# Residue substitutions in a minibinder against a phospholipase D-like domain-containing protein from Gammaproteobacteria

Target, phospholipase D-like domain-containing protein: MKLIANGLNKQFFSSFLPPPDTEIDGVVAAIAYGDDKTSLLDHCIKNHHRLDIWMRYDHTVPVSPAFLSKLLANVKNNIFCKLVPDCLHCKIIWWKGYGAYIGSANLTGRAWYSNIEAGVFYDENDLYNTGLIEQLEEFFDNLSDLDSCIELTKEIIQEQQQLQKLKLEQEKKEQAIIKNDLYPNGLV
Starting minibinder: MTEKNAELIREVGFGIYKVQRRVIAKFRNKNVGSDPKIVKAVKKAIKKAFEALKKEVEKELIELFEQ

Computed backbone of the complex, before any changes:
């Protein structure tokens, strides 16, 4: 069991990817936010690991459309994404046979490389001896049973692309308002 | 029960779990296009059978170590 304090203890999420030739019986992840700037997906494809991932879906575009497109394009490489409307905020990755991460970091370049994040990595022996294996299996079984889960489709990706465009425009407007409210008349 | 014997029982149980995990993984990977309800039912049946095996082996080892 190891604390990960993303850079503060010189531990980064890329360092916890399984080494080559590690026997992995599949990867399951429940992570609210994502973009195409982390190495989890490419690592799974390169090493022929099945990935089943649950991600948040709502009008705020929690997962970048570029990453959603990449997930959908890799079904032939055993990459399977389910979307959970409104209610998912977990950050869990379990490499079955290697270990599990539970913590603050989403599947984003910011979370993996620059933001202050923290969590715990449990190796497979830790998971078994603490009884966490049964709890993680139950968690993902219950998650897979949610009636509200939806299939990732091209239509959903197109919708999220449009919403992403609107979100970026709104953020620019909000930053301009905040700047004017905090520093009126050039006061800084 | 000694600490050494308790550890051996745990190690055997973990070995049985690893086999269960691999059997389920191989089944799921061969059945990607199959009916999700059937895949789930088969996974559940496999888990149940391996838990029963694990319990029986642990029982036999406890009896052996308490003779």
């Amino acid at each position: 069991m190891k604390l990960i304090a993303n850079g503060l203890n010189k531990q980064f999420f890329s360092s916890f990817l399984p080494p080559p030739d590690t026997e992995i019986d599949g990867v399951v992840a429940a992570i609210a936010y994502g973009d195409d700037k982390t190495s989890l997906l490419d690592h799974c494809i390169k090493n022929h690991h099945r990935l089943d991932i649950w991600m948040r879906y709502d009008h705020t575009v929690p997962v970048s459309p570029a990453f959603l497109s990449k997930l959908l394009a890799n079904v032939k490489n055993n990459i399977f994404c389910k979307l959970v409307p409104d209610c998912l905020h977990c950050k869990i990755i379990w490499w079955k046979g290697y270990g599990a991460y539970i913590g603050s970091a989403n599947l984003t370049g910011r979370a993996w490389y620059s933001n202050i994040e923290a969590g715990v990595f449990y190796d497979e022996n830790d998971l078994y001896n603490t009884g966490l294996i049964e709890q993680l299996e139950e968690f993902f079984d219950n998650l897979s049973d949610l009636d509200s889960c939806i299939e990732l489709t091209k239509e959903i990706i197109q919708e999220q692309q449009q919403l992403q465009k609107l979100k970026l425009e709104q953020e620019k407007k909000e930053q301009a308002i905040i700047k004017n409210d905090l520093y009126p008349n050039g006061l800084v | 029960m000694t600490e050494k014997n308790a550890e051996l029982i745990r190690e055997v149980g973990f070995g049985i779990y690893k086999v269960q995990r691999r059997v389920i993984a191989k089944f799921r990977n061969k059945n990607v296009g199959s009916d999700p309800k059937i895949v789930k039912a088969v996974k559940k049946a496999i888990k149940k059978a391996f838990e029963a095996l694990k319990k029986e082996v642990e029982k036999e080892l406890i009896e052996l170590f308490e003779q």

All structures and binding effects here are computed by a model that judges the interface; none is measured, so real binding remains unknown.

1. The starting design is the first parent sequence. What happens when its helix 1 takes two substitutions, F14L and R21H? In the parent, the binder's F14 packs against the target's E124, N125 and Y128, and its backbone hydrogen-bonds to Y128. The binder's R21 lies against the target's D25 and K96 and forms salt bridges with D25 and E124. Prediction: the double mutant is predicted to impair binding severely, so the parent sequence stays. L14 still packs on N125 and Y128 but leaves E124, and the backbone hydrogen bonds from G13 and residue 14 to Y128 disappear. H21 touches D25, W94 and K96 and gains a hydrogen bond to E137, but both salt bridges are gone. Leucine is smaller than phenylalanine and has no aromatic ring, which probably contributes, though the pair cannot be separated.

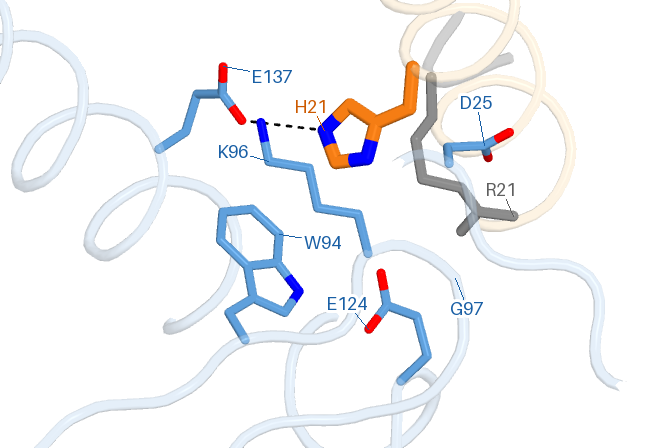
Close-up of R21H, with the old side chain in gray, the new one in orange and target residues including D25, W94, K96, E124 and E137 in blue. Throughout, dashed lines are the polar contacts of just the one model drawn; the text goes by what most predictions agree on, which may be fewer bonds.

2. How does the same parent sequence respond to N29P, near the end of helix 1, together with K43R in helix 2? The binder's N29 only grazes the target's R50, while K43 forms a salt bridge with the target's D141. Prediction: the modelled interface deteriorates sharply, and neither substitution is kept. P29 still only brushes R50. R43 loses D141 and ends up near the target's K96, a like charge. Nearby, the binder's R28 loses its backbone hydrogen bond to R50 and its salt bridge with D52, and R22 loses its salt bridge with D25. Y17 does gain a hydrogen bond to E124, and R21 packs on G97. Proline tends to disturb helices, which may explain the losses around residue 28, but K43R changes at the same time.

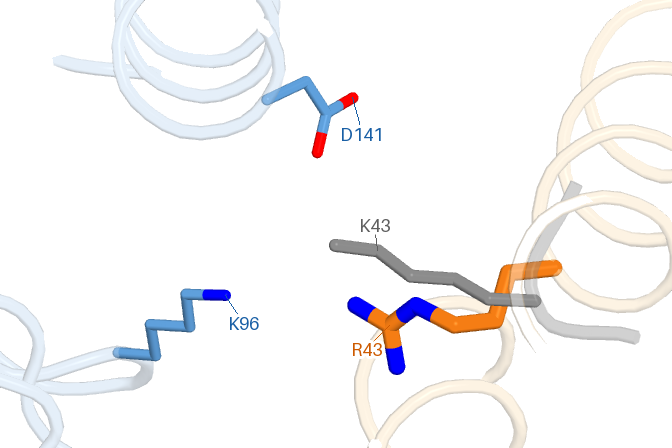
Close-up of K43R with the target's K96 and D141.

3. Can the loop between the helices take a larger side chain, V32F, while helix 2 takes K43Q? In the parent sequence, the binder's V32 packs on the target's F80, and K43 holds its salt bridge with D141. Prediction: binding is predicted to diminish greatly, and the parent sequence remains as it was. F32 does not settle on F80; it makes only slight contact with the target's N78. Q43 has no steady partner, and R28 loses its backbone hydrogen bond to R50. Glutamine carries no charge, so it cannot replace the lysine's salt bridge, a likely part of the loss.

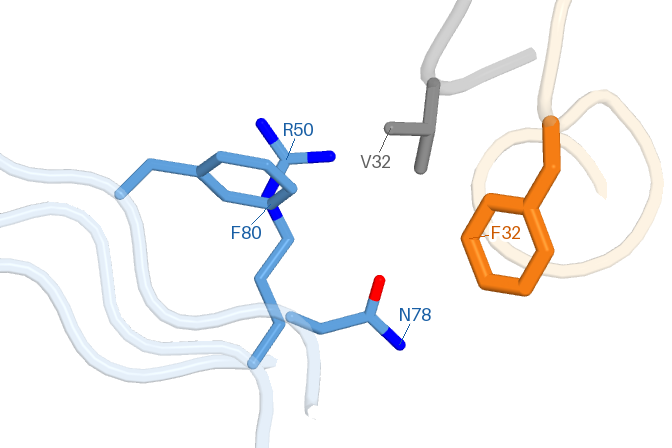
Close-up of V32F with the target's R50, N78 and F80.

4. What if two arginines on helix 1 are replaced at once, R21H and R28Y? R21 has the contacts described in the first trial. The binder's R28 packs on the target's R50, hydrogen-bonds to it through its backbone and forms a salt bridge with D52, although it also sits close to the like charges of R50 and K96. Prediction: the modelled interaction gets much weaker, and both arginines stay in the parent sequence. The model does not settle on a reliable placement for this mutant, so there are no new contacts to interpret and the cause stays open.

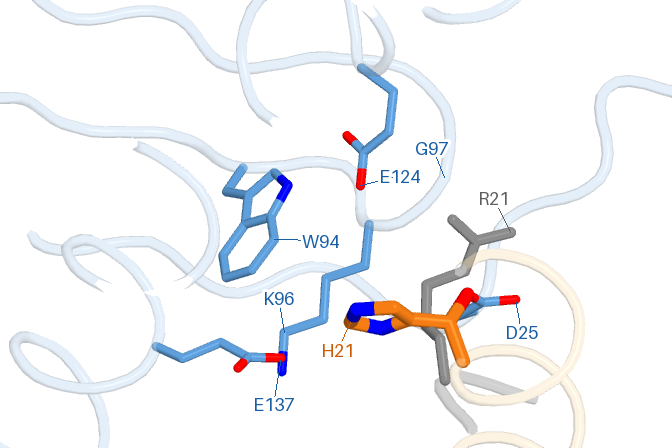
Close-up of the R21H side chain beside the target's D25, W94, K96, G97, E124 and E137.

5. What do two neighbouring tyrosines, G13Y and F14Y, do on helix 1? The binder's G13 has no side chain and meets the target's Y128 through a backbone hydrogen bond. F14 packs on E124, N125 and Y128 and adds a backbone hydrogen bond of its own. Prediction: this mutant is predicted to impair binding, and the parent sequence is unchanged. Y14 packs on E124 and Y128 and hydrogen-bonds to E124, but both backbone bonds to Y128 are lost. Y13 hardly meets Y128, and the binder's Y17 no longer packs there. The bulk added at position 13 may crowd this stretch, though F14Y could share the blame.

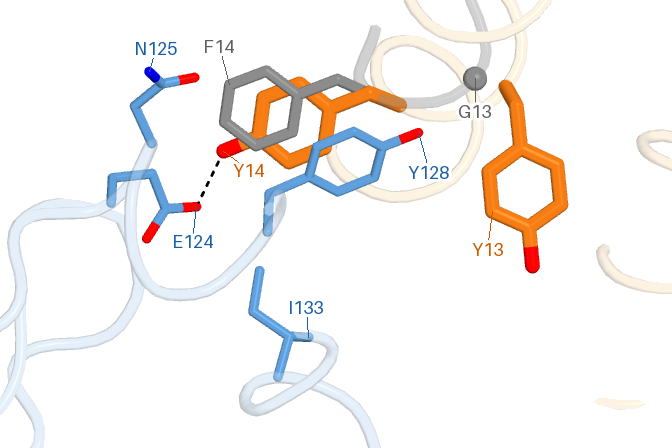
Close-up of G13Y and F14Y with the target's E124, N125, Y128 and I133.

6. Does the binder need a charge at position 28? This mutant combines R28Q with N5Q, both on helix 1. N5 has no steady contact with the target, whereas R28 has its salt bridge with D52, its packing on R50 and its backbone hydrogen bond to R50. Prediction: binding is predicted to stay about the same, so the parent sequence is retained, with N5 and R28. Q28 keeps the packing and the backbone hydrogen bond but loses the salt bridge. Q5 still finds no partner, and K43 loses its salt bridge with D141. Perhaps removing a positive charge from beside R50 and K96 offsets what is lost at D52.

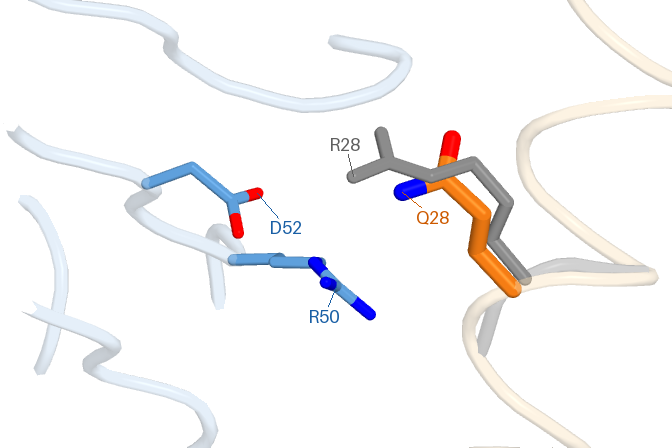
Close-up of R28Q with the target's R50 and D52.

7. What follows from Y17Q and R21E, two substitutions on helix 1? In the parent sequence, the binder's Y17 packs on the target's Y128 and I133 and hydrogen-bonds to E137. R21 forms salt bridges with D25 and E124. Prediction: the modelled interface deteriorates badly, and Y17 and R21 stay. The model gives no dependable placement, so contacts cannot account for the result. One plausible factor is charge: E21 would bring a negative side chain to a region that holds the target's D25 and E124.

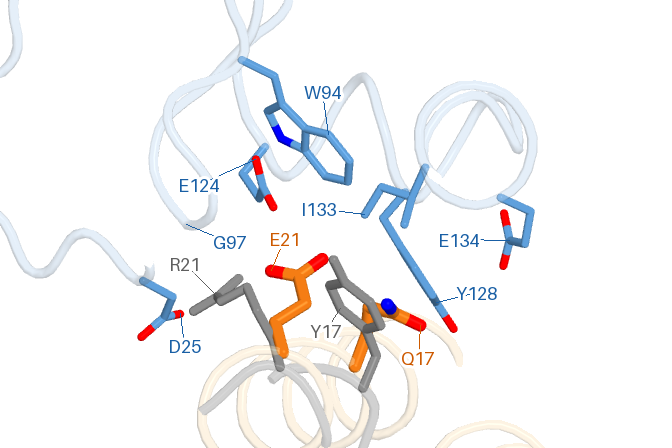
Close-up of Y17Q and R21E with target residues including D25, E124, Y128 and I133.

8. What do R10N on helix 1 and K47R on helix 2 change? The binder's R10 only skims the target's Y128 and N129, while K47 forms salt bridges with E137 and D141. Prediction: the mutant is predicted to boost binding, and both substitutions are carried forward into a new parent sequence. N10 now hydrogen-bonds to N129. R47 keeps both salt bridges and also packs on E137. Elsewhere, Y17 gains a hydrogen bond to E124 and R21 packs on G97. Arginine keeps lysine's positive charge and has a larger charged group, which may suit these acids, but the two substitutions are not tested apart.

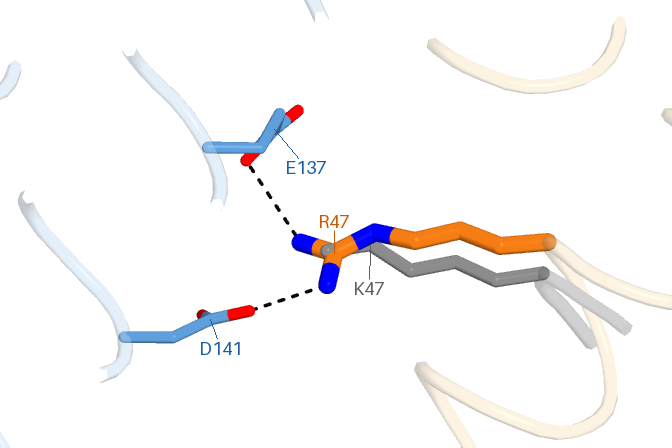
Close-up of K47R with the target's E137 and D141.

9. With N10 and R47 in place, what happens when F14A shrinks a helix 1 side chain and K54L removes a charge from helix 2? F14 packs on the target's E124, N125 and Y128, with a backbone hydrogen bond to Y128. The binder's K54 makes only marginal contact with Y128 and E134. Prediction: the modelled interaction becomes far weaker, and the parent sequence keeps F14 and K54. A14 holds on to Y128, including the backbone hydrogen bond, but no longer reaches E124 or N125. L54 just grazes Y128. Y17 loses its hydrogen bond to E124, while K18 gains a salt bridge with E23 and R28 packs on R50. Alanine's small size is the likeliest reason for the contacts lost at position 14.

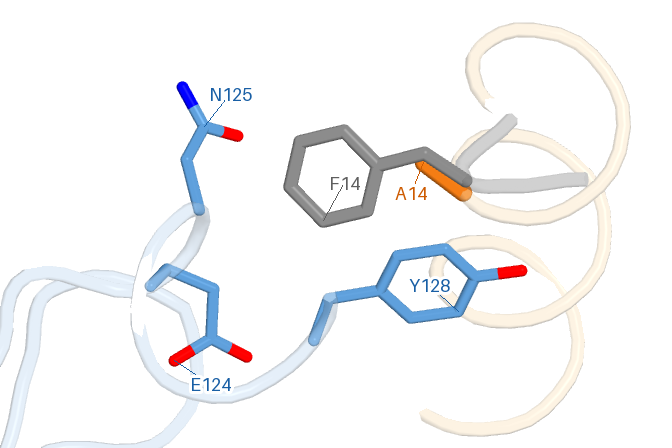
Close-up of F14A with the target's E124, N125 and Y128.

10. How much depends on the side chain at position 47? This mutant carries R47N and K54I, both on helix 2. R47 packs on the target's E137 and forms salt bridges with E137 and D141, and K54 is again at the margin, near Y128 and E134. Prediction: the substitutions are predicted to diminish binding, so the parent sequence stands. N47 has no steady contact, and I54 barely reaches Y128. K43 picks up a salt bridge with E137 and Y17 packs on E124, but R22 no longer packs on D25. Asparagine is shorter than arginine and uncharged, which fits the loss of both salt bridges.

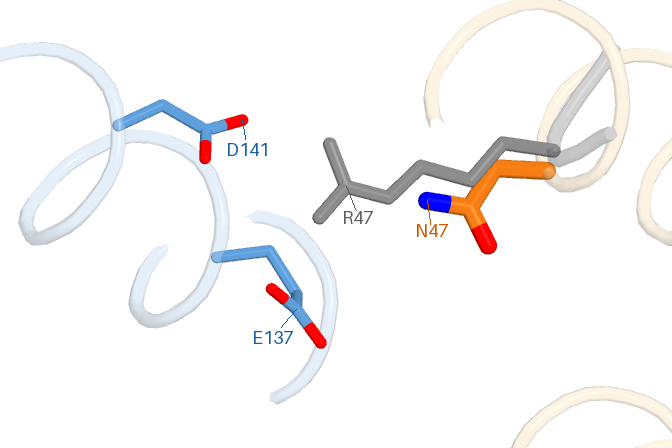
Close-up of R47N with the target's E137 and D141.

11. What if position 47 returns to lysine, R47K, while helix 1 takes A25K? The binder's A25 is a small residue packed on the target's D25, and R47 has the contacts just described. Prediction: binding is predicted to be impaired strongly, and A25 and R47 remain in the parent sequence. No trustworthy placement emerges, so the contacts do not explain the drop. Lysine could in principle attract D25, but it is much larger than alanine, and a lack of room is one possible reason.

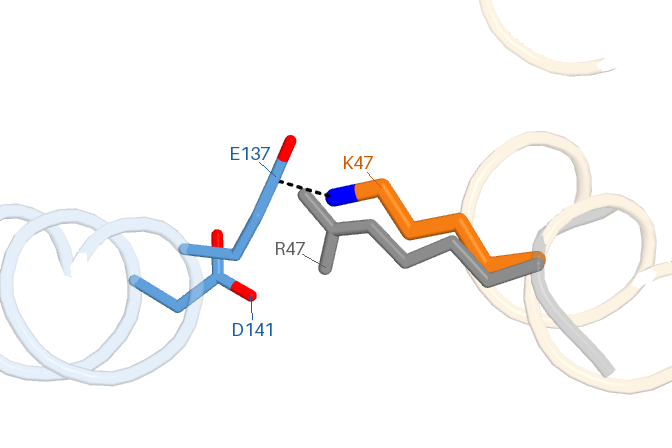
Close-up of R47K with the target's E137 and D141.

12. Can an aromatic ring replace the arginine at position 28? R28F on helix 1 is paired with K40N on helix 2. R28 has its backbone hydrogen bond to the target's R50 and its salt bridge with D52, and the binder's K40 packs on D145 and forms a salt bridge with it. Prediction: the modelled interface deteriorates markedly, and the parent sequence is kept. F28 retains only the backbone hydrogen bond. N40 leaves D145, packs on D141, and hydrogen-bonds to S144 and to the backbone of D141. K37 gains a salt bridge with D147, but R22 stops packing on D25. A nonpolar ring probably sits poorly among the charged R50, D52 and K96, though K40N may matter too.

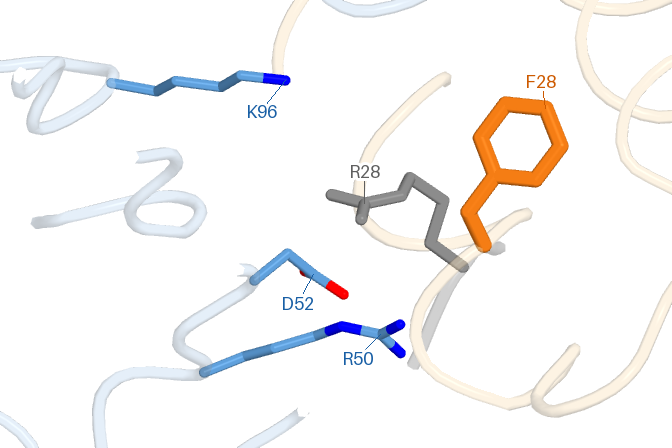
Close-up of R28F with the target's R50, D52 and K96.

13. What happens when two adjacent helix 1 residues change, Q20R and R21S? The binder's Q20 has no steady contact. R21 packs on the target's D25, K96 and G97 and forms salt bridges with D25 and E124. Prediction: the modelled interface improves, and R20 and S21 join N10 and R47 in the new parent sequence. R20 forms a salt bridge with E137, and S21 keeps a link to D25 through a hydrogen bond. Y17 now packs on E124, and the backbone of R22 hydrogen-bonds to D25. The likely benefit is a positive charge placed beside an acid, although the two substitutions are tested only together.

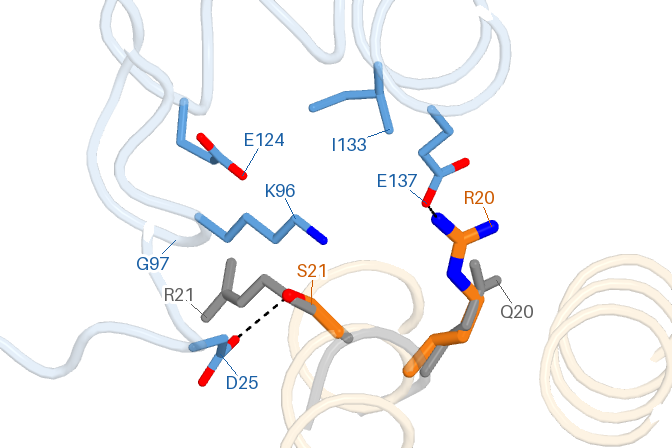
Close-up of Q20R and R21S with target residues including D25, K96, E124 and E137.

14. What do R20N and A25Y do to this parent sequence? On helix 1, R20 has its salt bridge with the target's E137, and A25 packs closely on D25. Prediction: the mutant is predicted to diminish binding drastically, so R20 and A25 are kept. Once more the model finds no convincing placement, and the contacts leave the result unexplained. Tyrosine is far bulkier than alanine, so crowding at position 25 is possible, but losing the charge at position 20 could also contribute.

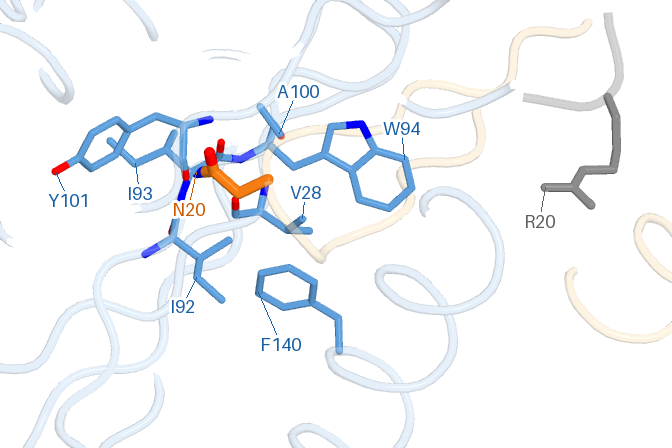
Close-up of R20N, with the variant laid onto the earlier design's pose, near target residues including W94, Y101 and F140.

15. Would a flexible, nonpolar side chain serve at position 14? F14M is combined with N29D, both on helix 1. F14 packs on the target's E124, N125 and Y128, while N29 only brushes R50. Prediction: the modelled interaction gets weaker, and the parent sequence is unchanged. M14 packs on E124 and Y128 but loses N125. D29 gains a salt bridge with R50, yet R28 gives up its backbone hydrogen bond to R50 and its salt bridge with D52; instead it packs on R50 and hydrogen-bonds to the backbone of D25. Methionine lacks the aromatic ring, which may explain the poorer fit at position 14, but N29D clouds the comparison.

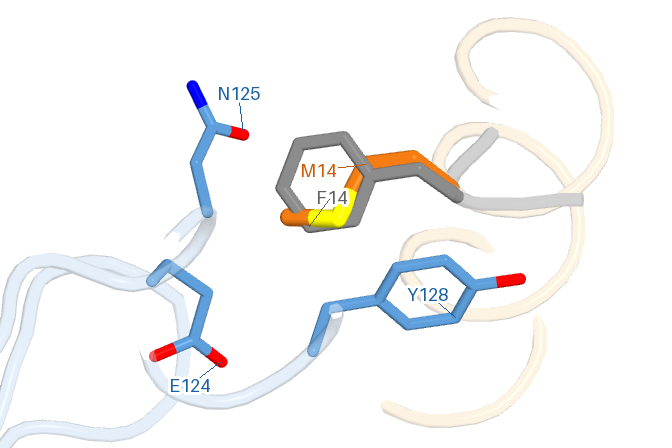
Close-up of F14M with the target's E124, N125 and Y128.

The overall best is the parent sequence from trial 13, carrying R10N, Q20R, R21S and K47R. It is predicted to bind far better than the starting design.

Final design: MTEKNAELINEVGFGIYKVRSRVIAKFRNKNVGSDPKIVKAVKKAIRKAFEALKKEVEKELIELFEQ

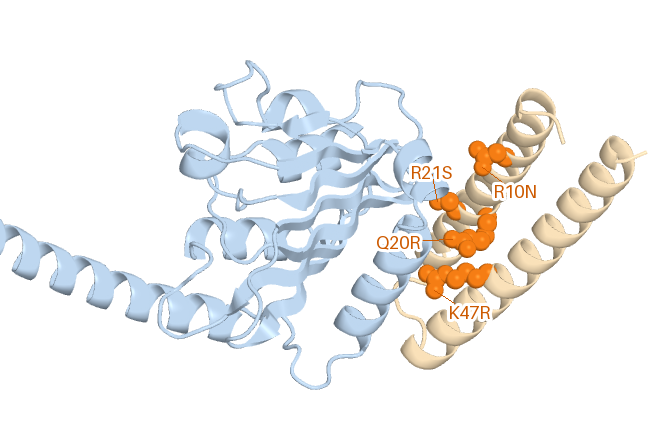
The whole final complex, with the target in pale blue, the binder in pale orange and the side chains that differ from the start as orange spheres.

What does this target want from a binder? The predictions favor positive side chains facing its acids. On helix 2, K40, K43 and R47 pair with D145, D141 and the E137/D141 pair; on helix 1, R20 pairs with E137 and R22 with E23 and D25. Uncharged replacements at 40, 43 and 47 appear only in mutants that lose, always alongside another change.

Position 14 favors phenylalanine: leucine, tyrosine, alanine and methionine all occur in weaker mutants, though never alone. Y17 is best kept, on thinner evidence. Position 25 appears to need a small residue, since lysine and tyrosine both coincide with large losses. V32 suits the spot against F80 better than phenylalanine seems to.

Some positions are more forgiving. Serine works at 21 when arginine sits at 20, and glutamine at 28 costs little, whereas aromatic residues there accompany large losses. N10 adds a useful hydrogen bond to N129. The predictions advise against proline at 29, bulk at 13 and negative charge near D25 and E124, each with the caution that paired substitutions share the blame.